# Substitutions in a minibinder directed at an SRPBCC family protein

The target is a protein of the SRPBCC family, or possibly one domain of it.

Target sequence: MSRPGYGGGDLPAVFPDWSPYQDLESAARAYLRDPDVALEALGGVLRGASVLGFTLERFVNEVNGVWQEVVVCDGSRLILWHGEDVPPTEGPPGSMTSSLRVVPVSTVTEVGCRRRLNRTDSGEIRVDSIDVYLLLTSLDEAPPSEEIVGAPRHDALRFGKTLDDGGAGQIARLEEFARLVASVVGRPML

The site consists largely of β-strands, where the aromatic Phe59 and Trp67 lie among charged residues such as Glu57, Glu69, Glu84, Arg114, Asp131 and Arg158. Adjoining loops contribute Glu62, Val63, Pro87 and Asp165. The binder is a 63-residue minibinder that meets this surface through its first and third helices and its loops.

Starting binder sequence: MDRRFRFVLQIIRRKYGEYEFDEDDEILQELFEELYPEEDKRVMTQASAEAFVEYVIEYYRER

This is the structural model for those sequences.
Amino acid sequence: MSRPGYGGGDLPAVFPDWSPYQDLESAARAYLRDPDVALEALGGVLRGASVLGFTLERFVNEVNGVWQEVVVCDGSRLILWHGEDVPPTEGPPGSMTSSLRVVPVSTVTEVGCRRRLNRTDSGEIRVDSIDVYLLLTSLDEAPPSEEIVGAPRHDALRFGKTLDDGGAGQIARLEEFARLVASVVGRPML
Amino acid sequence: MDRRFRFVLQIIRRKYGEYEFDEDDEILQELFEELYPEEDKRVMTQASAEAFVEYVIEYYRER
Repeated sequence: MSRPGYGGGDLPAVFPDWSPYQDLESAARAYLRDPDVALEALGGVLRGASVLGFTLERFVNEVNGVWQEVVVCDGSRLILWHGEDVPPTEGPPGSMTSSLRVVPVSTVTEVGCRRRLNRTDSGEIRVDSIDVYLLLTSLDEAPPSEEIVGAPRHDALRFGKTLDDGGAGQIARLEEFARLVASVVGRPML
Repeated sequence: MDRRFRFVLQIIRRKYGEYEFDEDDEILQELFEELYPEEDKRVMTQASAEAFVEYVIEYYRER
């Protein structure tokens, strides 16, 4: 169900759960609004390379524009696809951008993983959210921006899931992805 | 509350959770109002929201 019947603002923001799917195509088709755009773009970079792990994110901005993200690790690279609706003031209705970033895992200097935990009334520990960050060295060499806003001086890849927008399954899958990346760069999990 | 500011808070919750900024953070508010005043009607994209948050993080790091 790539387009649930949810509308704007006040509806529960639960997208379909991709966490049961172990293959990228099935996960993307279950979760993204535009899986064909994502899969075509990713396929052009992967060119048959193995997908060792992935994570998917999407959310909605203040004018109901959709942001979609797929991150793939093939063992030596992180391949990020972003699809973002063009704001109505900046392009024709229905326009979107499709962007790719390819980051060698050798440029990742730190993998960070932070979980928010809650103790339930029964004493059980529940993971409410997870944040993952990957610090990059090569992007930190960019010249300082002429402006203070819009040109960060430090670059990182950041991902997050909460119970409200991904459920426990997707939180677990993001943690699994972080562990995969950490294992490739040789760092222990937090 | 400016809808763009609400979107920034959503981005912080989703992708910058290790930084415990919230709607009551005075520096976050002041920097937002300076860079995105109400008379400026531009829509905030995902990229510009992330750039703004990164700017706030750097501001705190340099204090």

All structures here are modeled, and every effect on binding is a prediction drawn from them, not a measurement. Each mutant is compared with its parent, the best design up to that point. Substitutions always refer to the binder.

## I11V/R61Y

With I11V/R61Y, the binder is predicted to bind the target more tightly. In helix 1, the smaller Val11 keeps isoleucine's contact with target Phe59. In helix 3, Tyr61 gives up the arginine's hydrogen bond to target His154 and finds no lasting partner. Elsewhere, binder Phe7, Gln10 and Arg14 gain contacts with target Val60, Phe59 and Glu57, respectively. Helix 1 may be seating more closely, although neither substitution can be credited alone. This mutant becomes the parent.

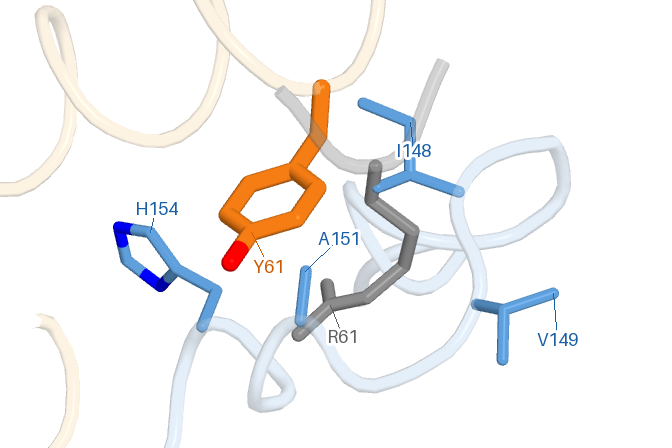
R61Y near target Ile148, Val149, Ala151 and His154, with the old side chain in gray, the new one in orange and target residues in blue. Throughout, dashed lines are the polar contacts of just the one model drawn; only those that persist from model to model count as bonds in the text.

## R13E/E20N/E23P/M44K

With R13E/E20N/E23P/M44K, predicted binding comes out far weaker than for the parent. No reliable complex is obtained, so only the old contacts can be read. Binder Arg13 forms a salt bridge with target Asp164, and binder Glu20 with target Arg114 and Arg116; charge reversal and neutralization would remove these. In the binder's loops, Met44 hydrogen-bonds through its backbone to target Asn61 and Glu62, while Glu23 has no steady partner. The cause cannot be singled out, and the parent is retained.

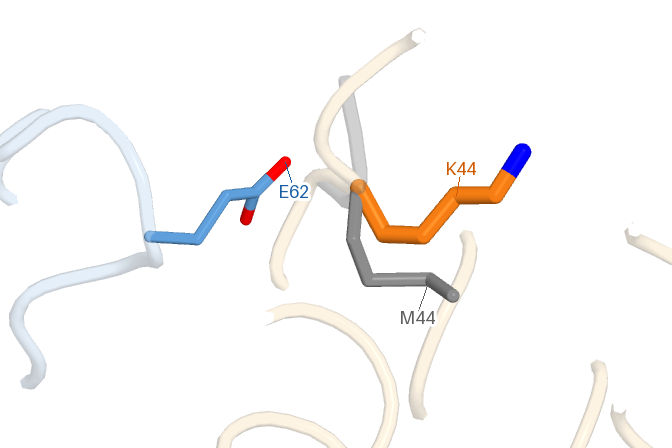
M44K beside target Glu62, with the mutant superimposed on the parent's pose.

## R3Y/E23D

For R3Y/E23D, the predicted consequence is that binding worsens greatly. The model again fails to place the binder with confidence. In the parent, Arg3 of helix 1 rests against target Glu62, and tyrosine would remove a positive charge beside that acid. E23D is conservative and away from the interface, making R3Y the likelier cause, though an effect on the loop is possible. Neither is kept.

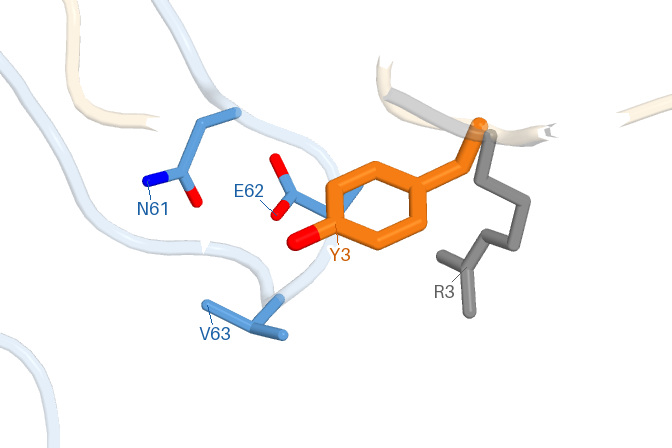
R3Y near target Asn61, Glu62 and Val63, with the mutant superimposed on the parent's pose.

## R3N/M44R

Computed affinity following R3N/M44R turns out much lower. The binding mode is uncertain, but both positions originally adjoin target Glu62. Asparagine shortens and neutralizes residue 3, while arginine puts a charge on the binder loop whose backbone pairs with the target. Either could disturb this end of the interface, and the parent stands.

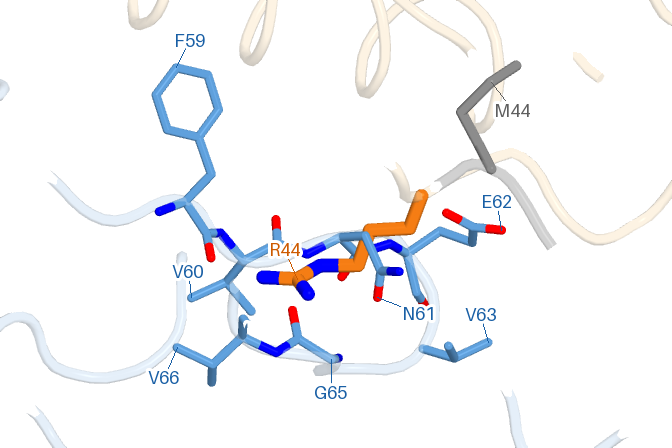
M44R beside the target segment from Phe59 to Val66, with the mutant superimposed on the parent's pose.

## R6K/L9Y/Y16F/E18M

With R6K/L9Y/Y16F/E18M, the modeled binder appears to bind far more tightly. Positions 6 and 9 of helix 1 have no steady target contact before or after. Tyr16 lay against target Arg158, whereas Phe16 only grazes it and target Pro152. Loop residue Met18 also just brushes Pro152; it loses the glutamate's salt bridge to Arg158 but ends an unfavorable approach to target Asp131.

The pose shifts. Binder Arg3 gains hydrogen bonds to target Asn64 and the Asn61 backbone, and binder Phe7 reaches target Trp67, while binder Arg14 loses its links to target Glu57, Arg58 and Gly160. Relief of charge repulsion may contribute, but no substitution is isolated. All four are carried forward.

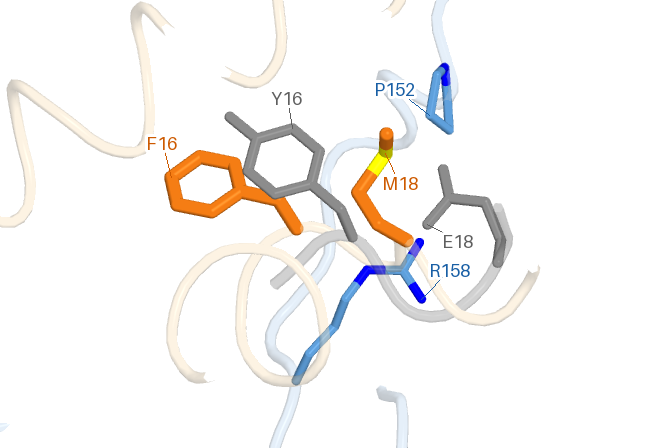
E18M and Y16F near target Pro152 and Arg158, with the old binder superimposed on the new pose.

## F21L/D22K

With F21L/D22K, binding is computed to be weaker than for the parent. Neither loop position holds a steady target contact in either design. The pose nonetheless moves, and binder Arg13 and Tyr19 both lose contact with target Asp131. The effect is presumably indirect, perhaps through the loop's shape or charge. The mutant is set aside.

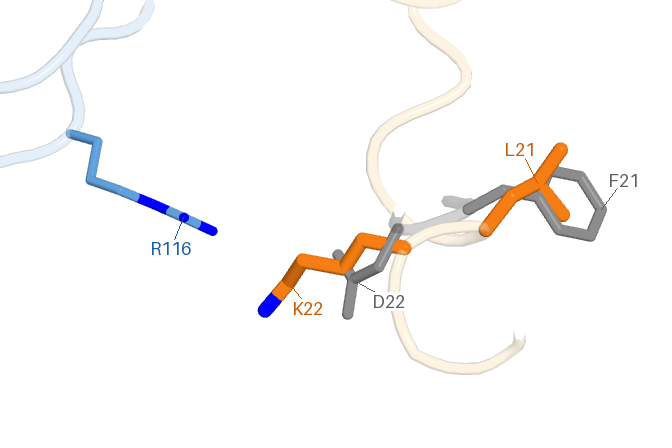
D22K and F21L in the vicinity of target Arg116.

## Q10K/Y19E

For Q10K/Y19E, the prediction is that binding holds about level. In helix 1, Lys10 preserves the glutamine's contact with target Phe59 and adds a salt bridge to target Asp165. In the loop, Glu19 trades the tyrosine's contact with target Asp131 and hydrogen bond to target Arg158 for a salt bridge to that arginine. The two changes may offset each other, or both may matter little. The parent is unchanged.

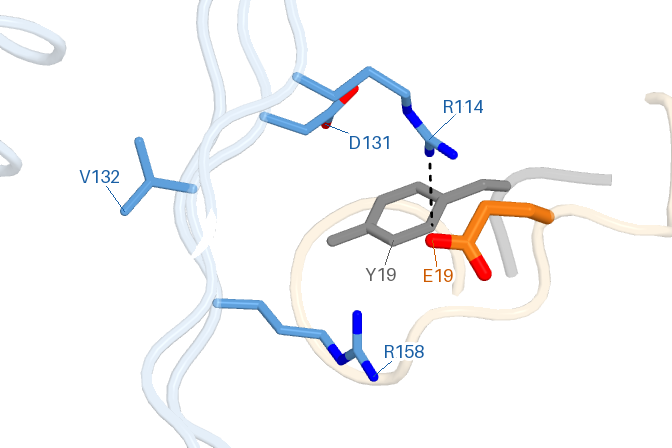
Y19E among target Arg114, Asp131, Val132 and Arg158.

## Y19E/M44K

Predicted affinity following Y19E/M44K turns out far lower. No dependable pose emerges. Because Y19E is tolerated alongside Q10K, suspicion falls on the loss of binder Met44, which lies against target Glu62 and makes backbone hydrogen bonds there. Every mutant so far with a basic residue at 44 fails to dock convincingly despite the neighboring acid, suggesting that this loop prefers an uncharged side chain. The pair is discarded.

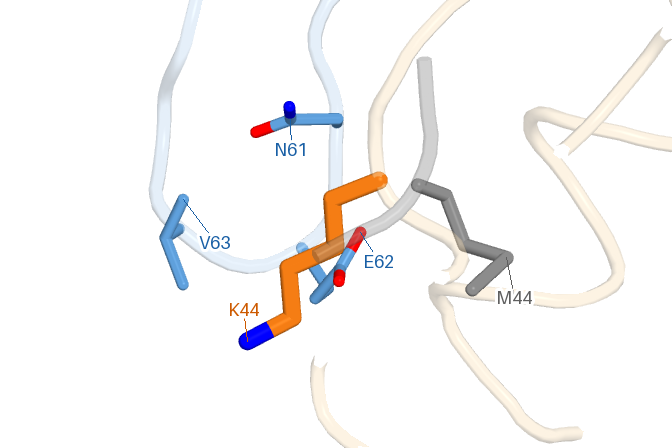
M44K near target Asn61, Glu62 and Val63, with the mutant superimposed on the parent's pose.

## D22Y/Q46N

With D22Y/Q46N, the binder is expected to bind much less tightly. Position 22 remains clear of the target. In helix 3, Asn46 keeps the backbone hydrogen bond to target Glu84 and touches target Trp67, but lacks the glutamine's hydrogen bond to that ring. As the pose shifts, binder Lys15 reaches target Phe59, binder Arg3 loses hydrogen bonds and binder Phe7 leaves Trp67. Asparagine may be too short here, although D22Y could share the blame. The parent stays.

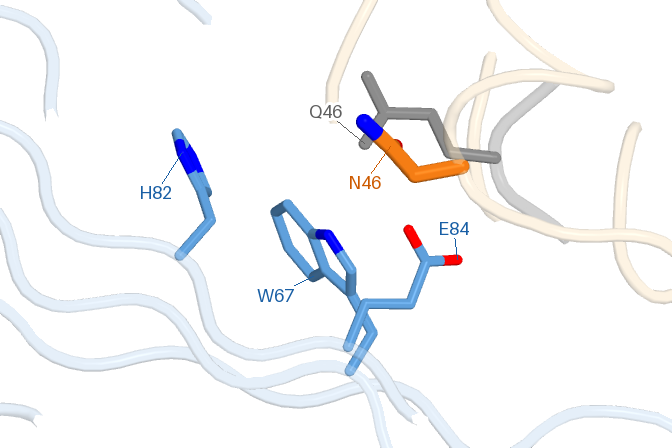
Q46N beside target Trp67, His82 and Glu84.

## G17D/E62W

With G17D/E62W, modeled binding comes out weaker than for the parent. Both binder loop positions previously made only glancing contact. Asp17 now lies against target Arg158 and Trp62 against target Ile148, and binder Tyr19 reaches target Arg114. These added contacts do not explain the decline; the loop may depend on glycine's backbone freedom. Neither substitution is adopted.

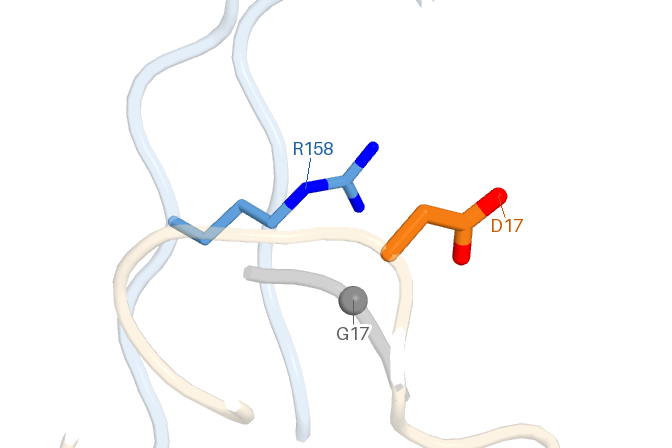
G17D next to target Arg158.

## F7V/Q46F

For F7V/Q46F, binding is predicted to worsen sharply. In helix 1, Phe7 spans target Phe59, Val60, Asn61 and Trp67, whereas Val7 loses the first two and picks up target Glu62. Phe46 exchanges the glutamine's hydrogen bond to Trp67 for contact with target Phe59, Trp67 and His82. The pose moves: binder Gln10 leaves Phe59 and binder Arg3 loses hydrogen bonds, while new contacts form with target Arg116, Arg158 and Asp164. A ring at 46 apparently cannot replace the one at 7, or is itself too bulky. The parent is kept.

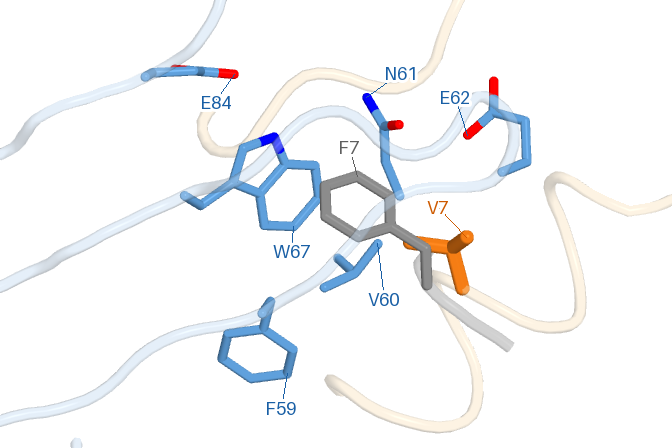
F7V near target Phe59, Val60, Asn61, Glu62, Trp67 and Glu84.

## R3E/K6R/Y19E/Y61R

Expected affinity following R3E/K6R/Y19E/Y61R turns out much lower. Binder Glu3 still touches target Glu62 but lacks the arginine's hydrogen bonds to target Asn61, Glu62 and Asn64. Binder Arg6 has no steady partner, Glu19 again pairs with target Arg158, and binder Arg61 settles against target Ile148. Placing an acid beside Glu62 is the most plausible liability, though it is not tested alone. The mutant is dropped.

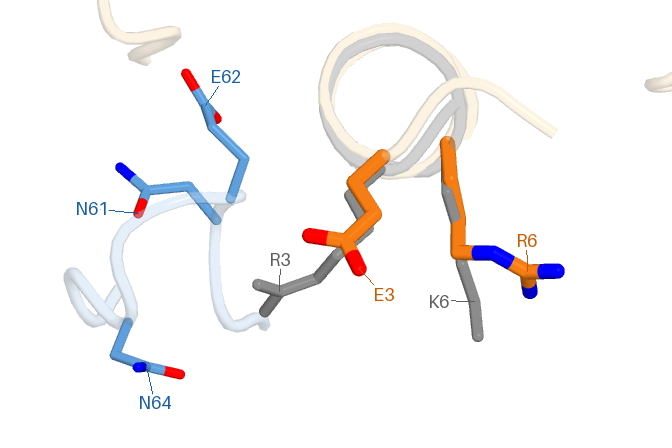
R3E and K6R, shown with target Asn61, Glu62 and Asn64.

## R3K/I57V

With R3K/I57V, the binder appears in the model to bind about as tightly as before. Lys3 stays against target Glu62 without the arginine's hydrogen bonds. In helix 3, Val57 largely withdraws from target Ala151 and Pro152. Given the results with tyrosine, asparagine and glutamate, positive charge at position 3 seems more important than those hydrogen bonds. The parent remains in place.

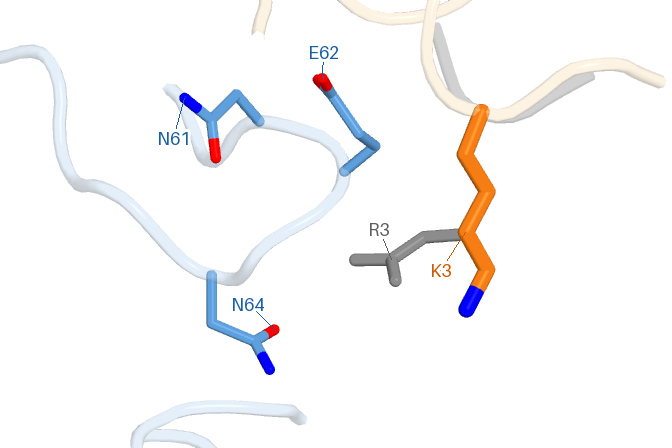
R3K near target Asn61, Glu62 and Asn64.

## Q10K/Q46M

With Q10K/Q46M, predicted binding comes out stronger than for the parent. Lys10 again contacts target Phe59 and forms a salt bridge with target Asp165. Met46 loses the glutamine's hydrogen bond to target Trp67 but lies across Phe59, Trp67 and target Glu84, retaining the backbone bond to Glu84. Binder Lys15 also reaches Phe59.

Binder Arg3 loses hydrogen bonds and Phe7 leaves Trp67, so the same losses are unlikely to explain D22Y/Q46N by themselves. Long, flexible and nonpolar, methionine may fit this aromatic patch better than asparagine or phenylalanine, though its share of the gain is unresolved. Both substitutions enter the parent.

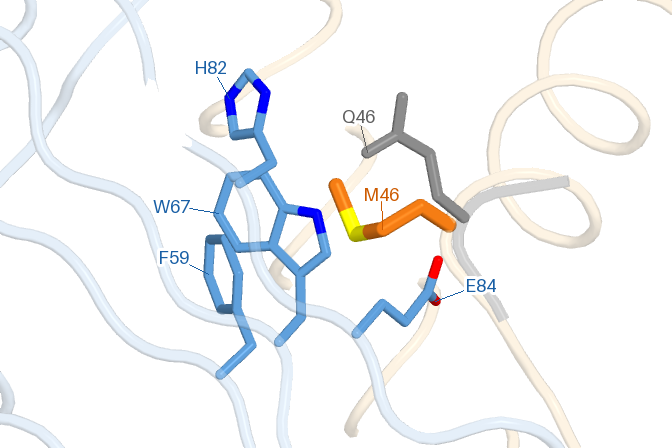
Q46M among target Phe59, Trp67, His82 and Glu84.

## K6H/G17K

For K6H/G17K, the computed outcome is that binding worsens greatly. Binder His6 gains a contact with target Tyr6, Lys17 only skims target Arg158 as glycine did, and binder Arg14 loses contact with target Gly160. These small changes hardly account for so large a drop. Since both mutants that replace Gly17 fare worse, with opposite charges, a backbone preference is plausible. The parent is retained.

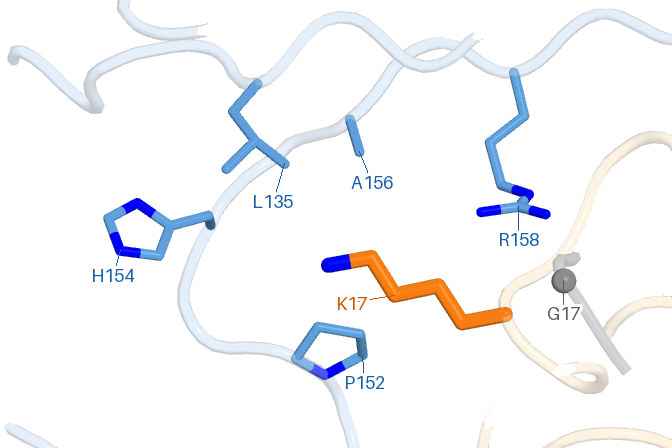
G17K near target Leu135, Pro152, His154, Ala156 and Arg158.

## K10R/R14L

Modeled affinity following K10R/R14L turns out essentially unchanged. Arg10 keeps the lysine's interactions with target Phe59 and Asp165, adding a salt bridge to target Glu57 and a hydrogen bond to the target Arg58 backbone. Leu14 loses the arginine's salt bridge to Asp165, but still covers Phe59 and makes a backbone hydrogen bond with target Gly160. Binder Arg13 now pairs with Asp165, while binder Lys15 releases Glu57. The charge pairs seem to be redistributed without net gain, and the parent stands.

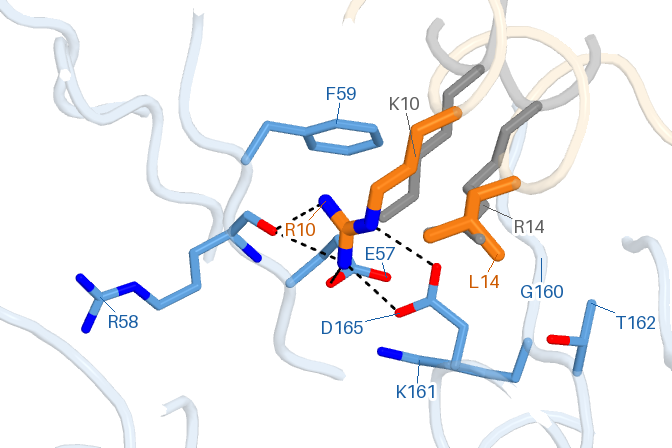
R14L and K10R among target Glu57, Arg58, Phe59, Gly160, Lys161, Thr162 and Asp165.

## The final design and the target's preferences

The best design is the Q10K/Q46M mutant, which carries R6K/L9Y/Q10K/I11V/Y16F/E18M/Q46M/R61Y relative to the start. It is predicted to bind far more tightly than the starting binder, with a confidently modeled interface.

Final binder sequence: MDRRFKFVYKVIRRKFGMYEFDEDDEILQELFEELYPEEDKRVMTMASAEAFVEYVIEYYYER

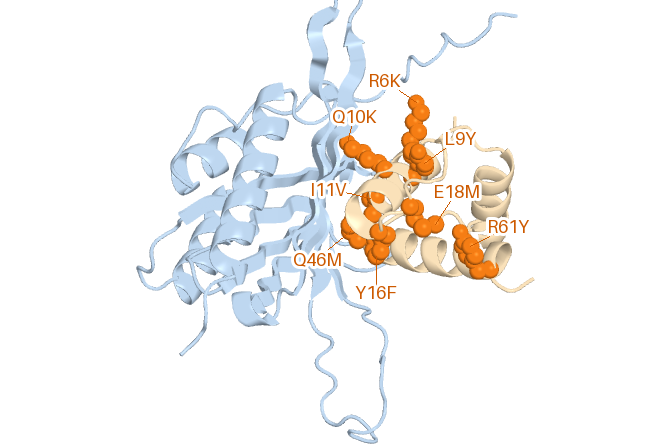
The final complex, with the target in pale blue, the binder in pale orange and side chains that differ from the start as orange spheres.

The predictions favor a binder that surrounds target Phe59, using an aromatic ring at position 7, an aliphatic residue at 11, a flexible methionine at 46 that also reaches target Trp67, and long side chains at 10, 14 and 15. The target's acids call for basic partners: arginine or lysine at 3 beside Glu62, at 10 beside Asp165, and lysine at 15 for Glu57 and Glu69. Position 14 tolerates leucine when paired with Arg10. Binder residues 43 to 46 are best kept against target Asn61 to Val63, Glu84 and Pro87, with methionine at 44.

The models disfavor losing the positive charge at 3, adding one at 44, shrinking Phe7, placing asparagine or phenylalanine at 46, and replacing Gly17 or the Phe21–Asp22 pair. An acid at 18, near target Asp131, may also be best avoided. Because the substitutions always come in combination, each of these preferences remains an inference.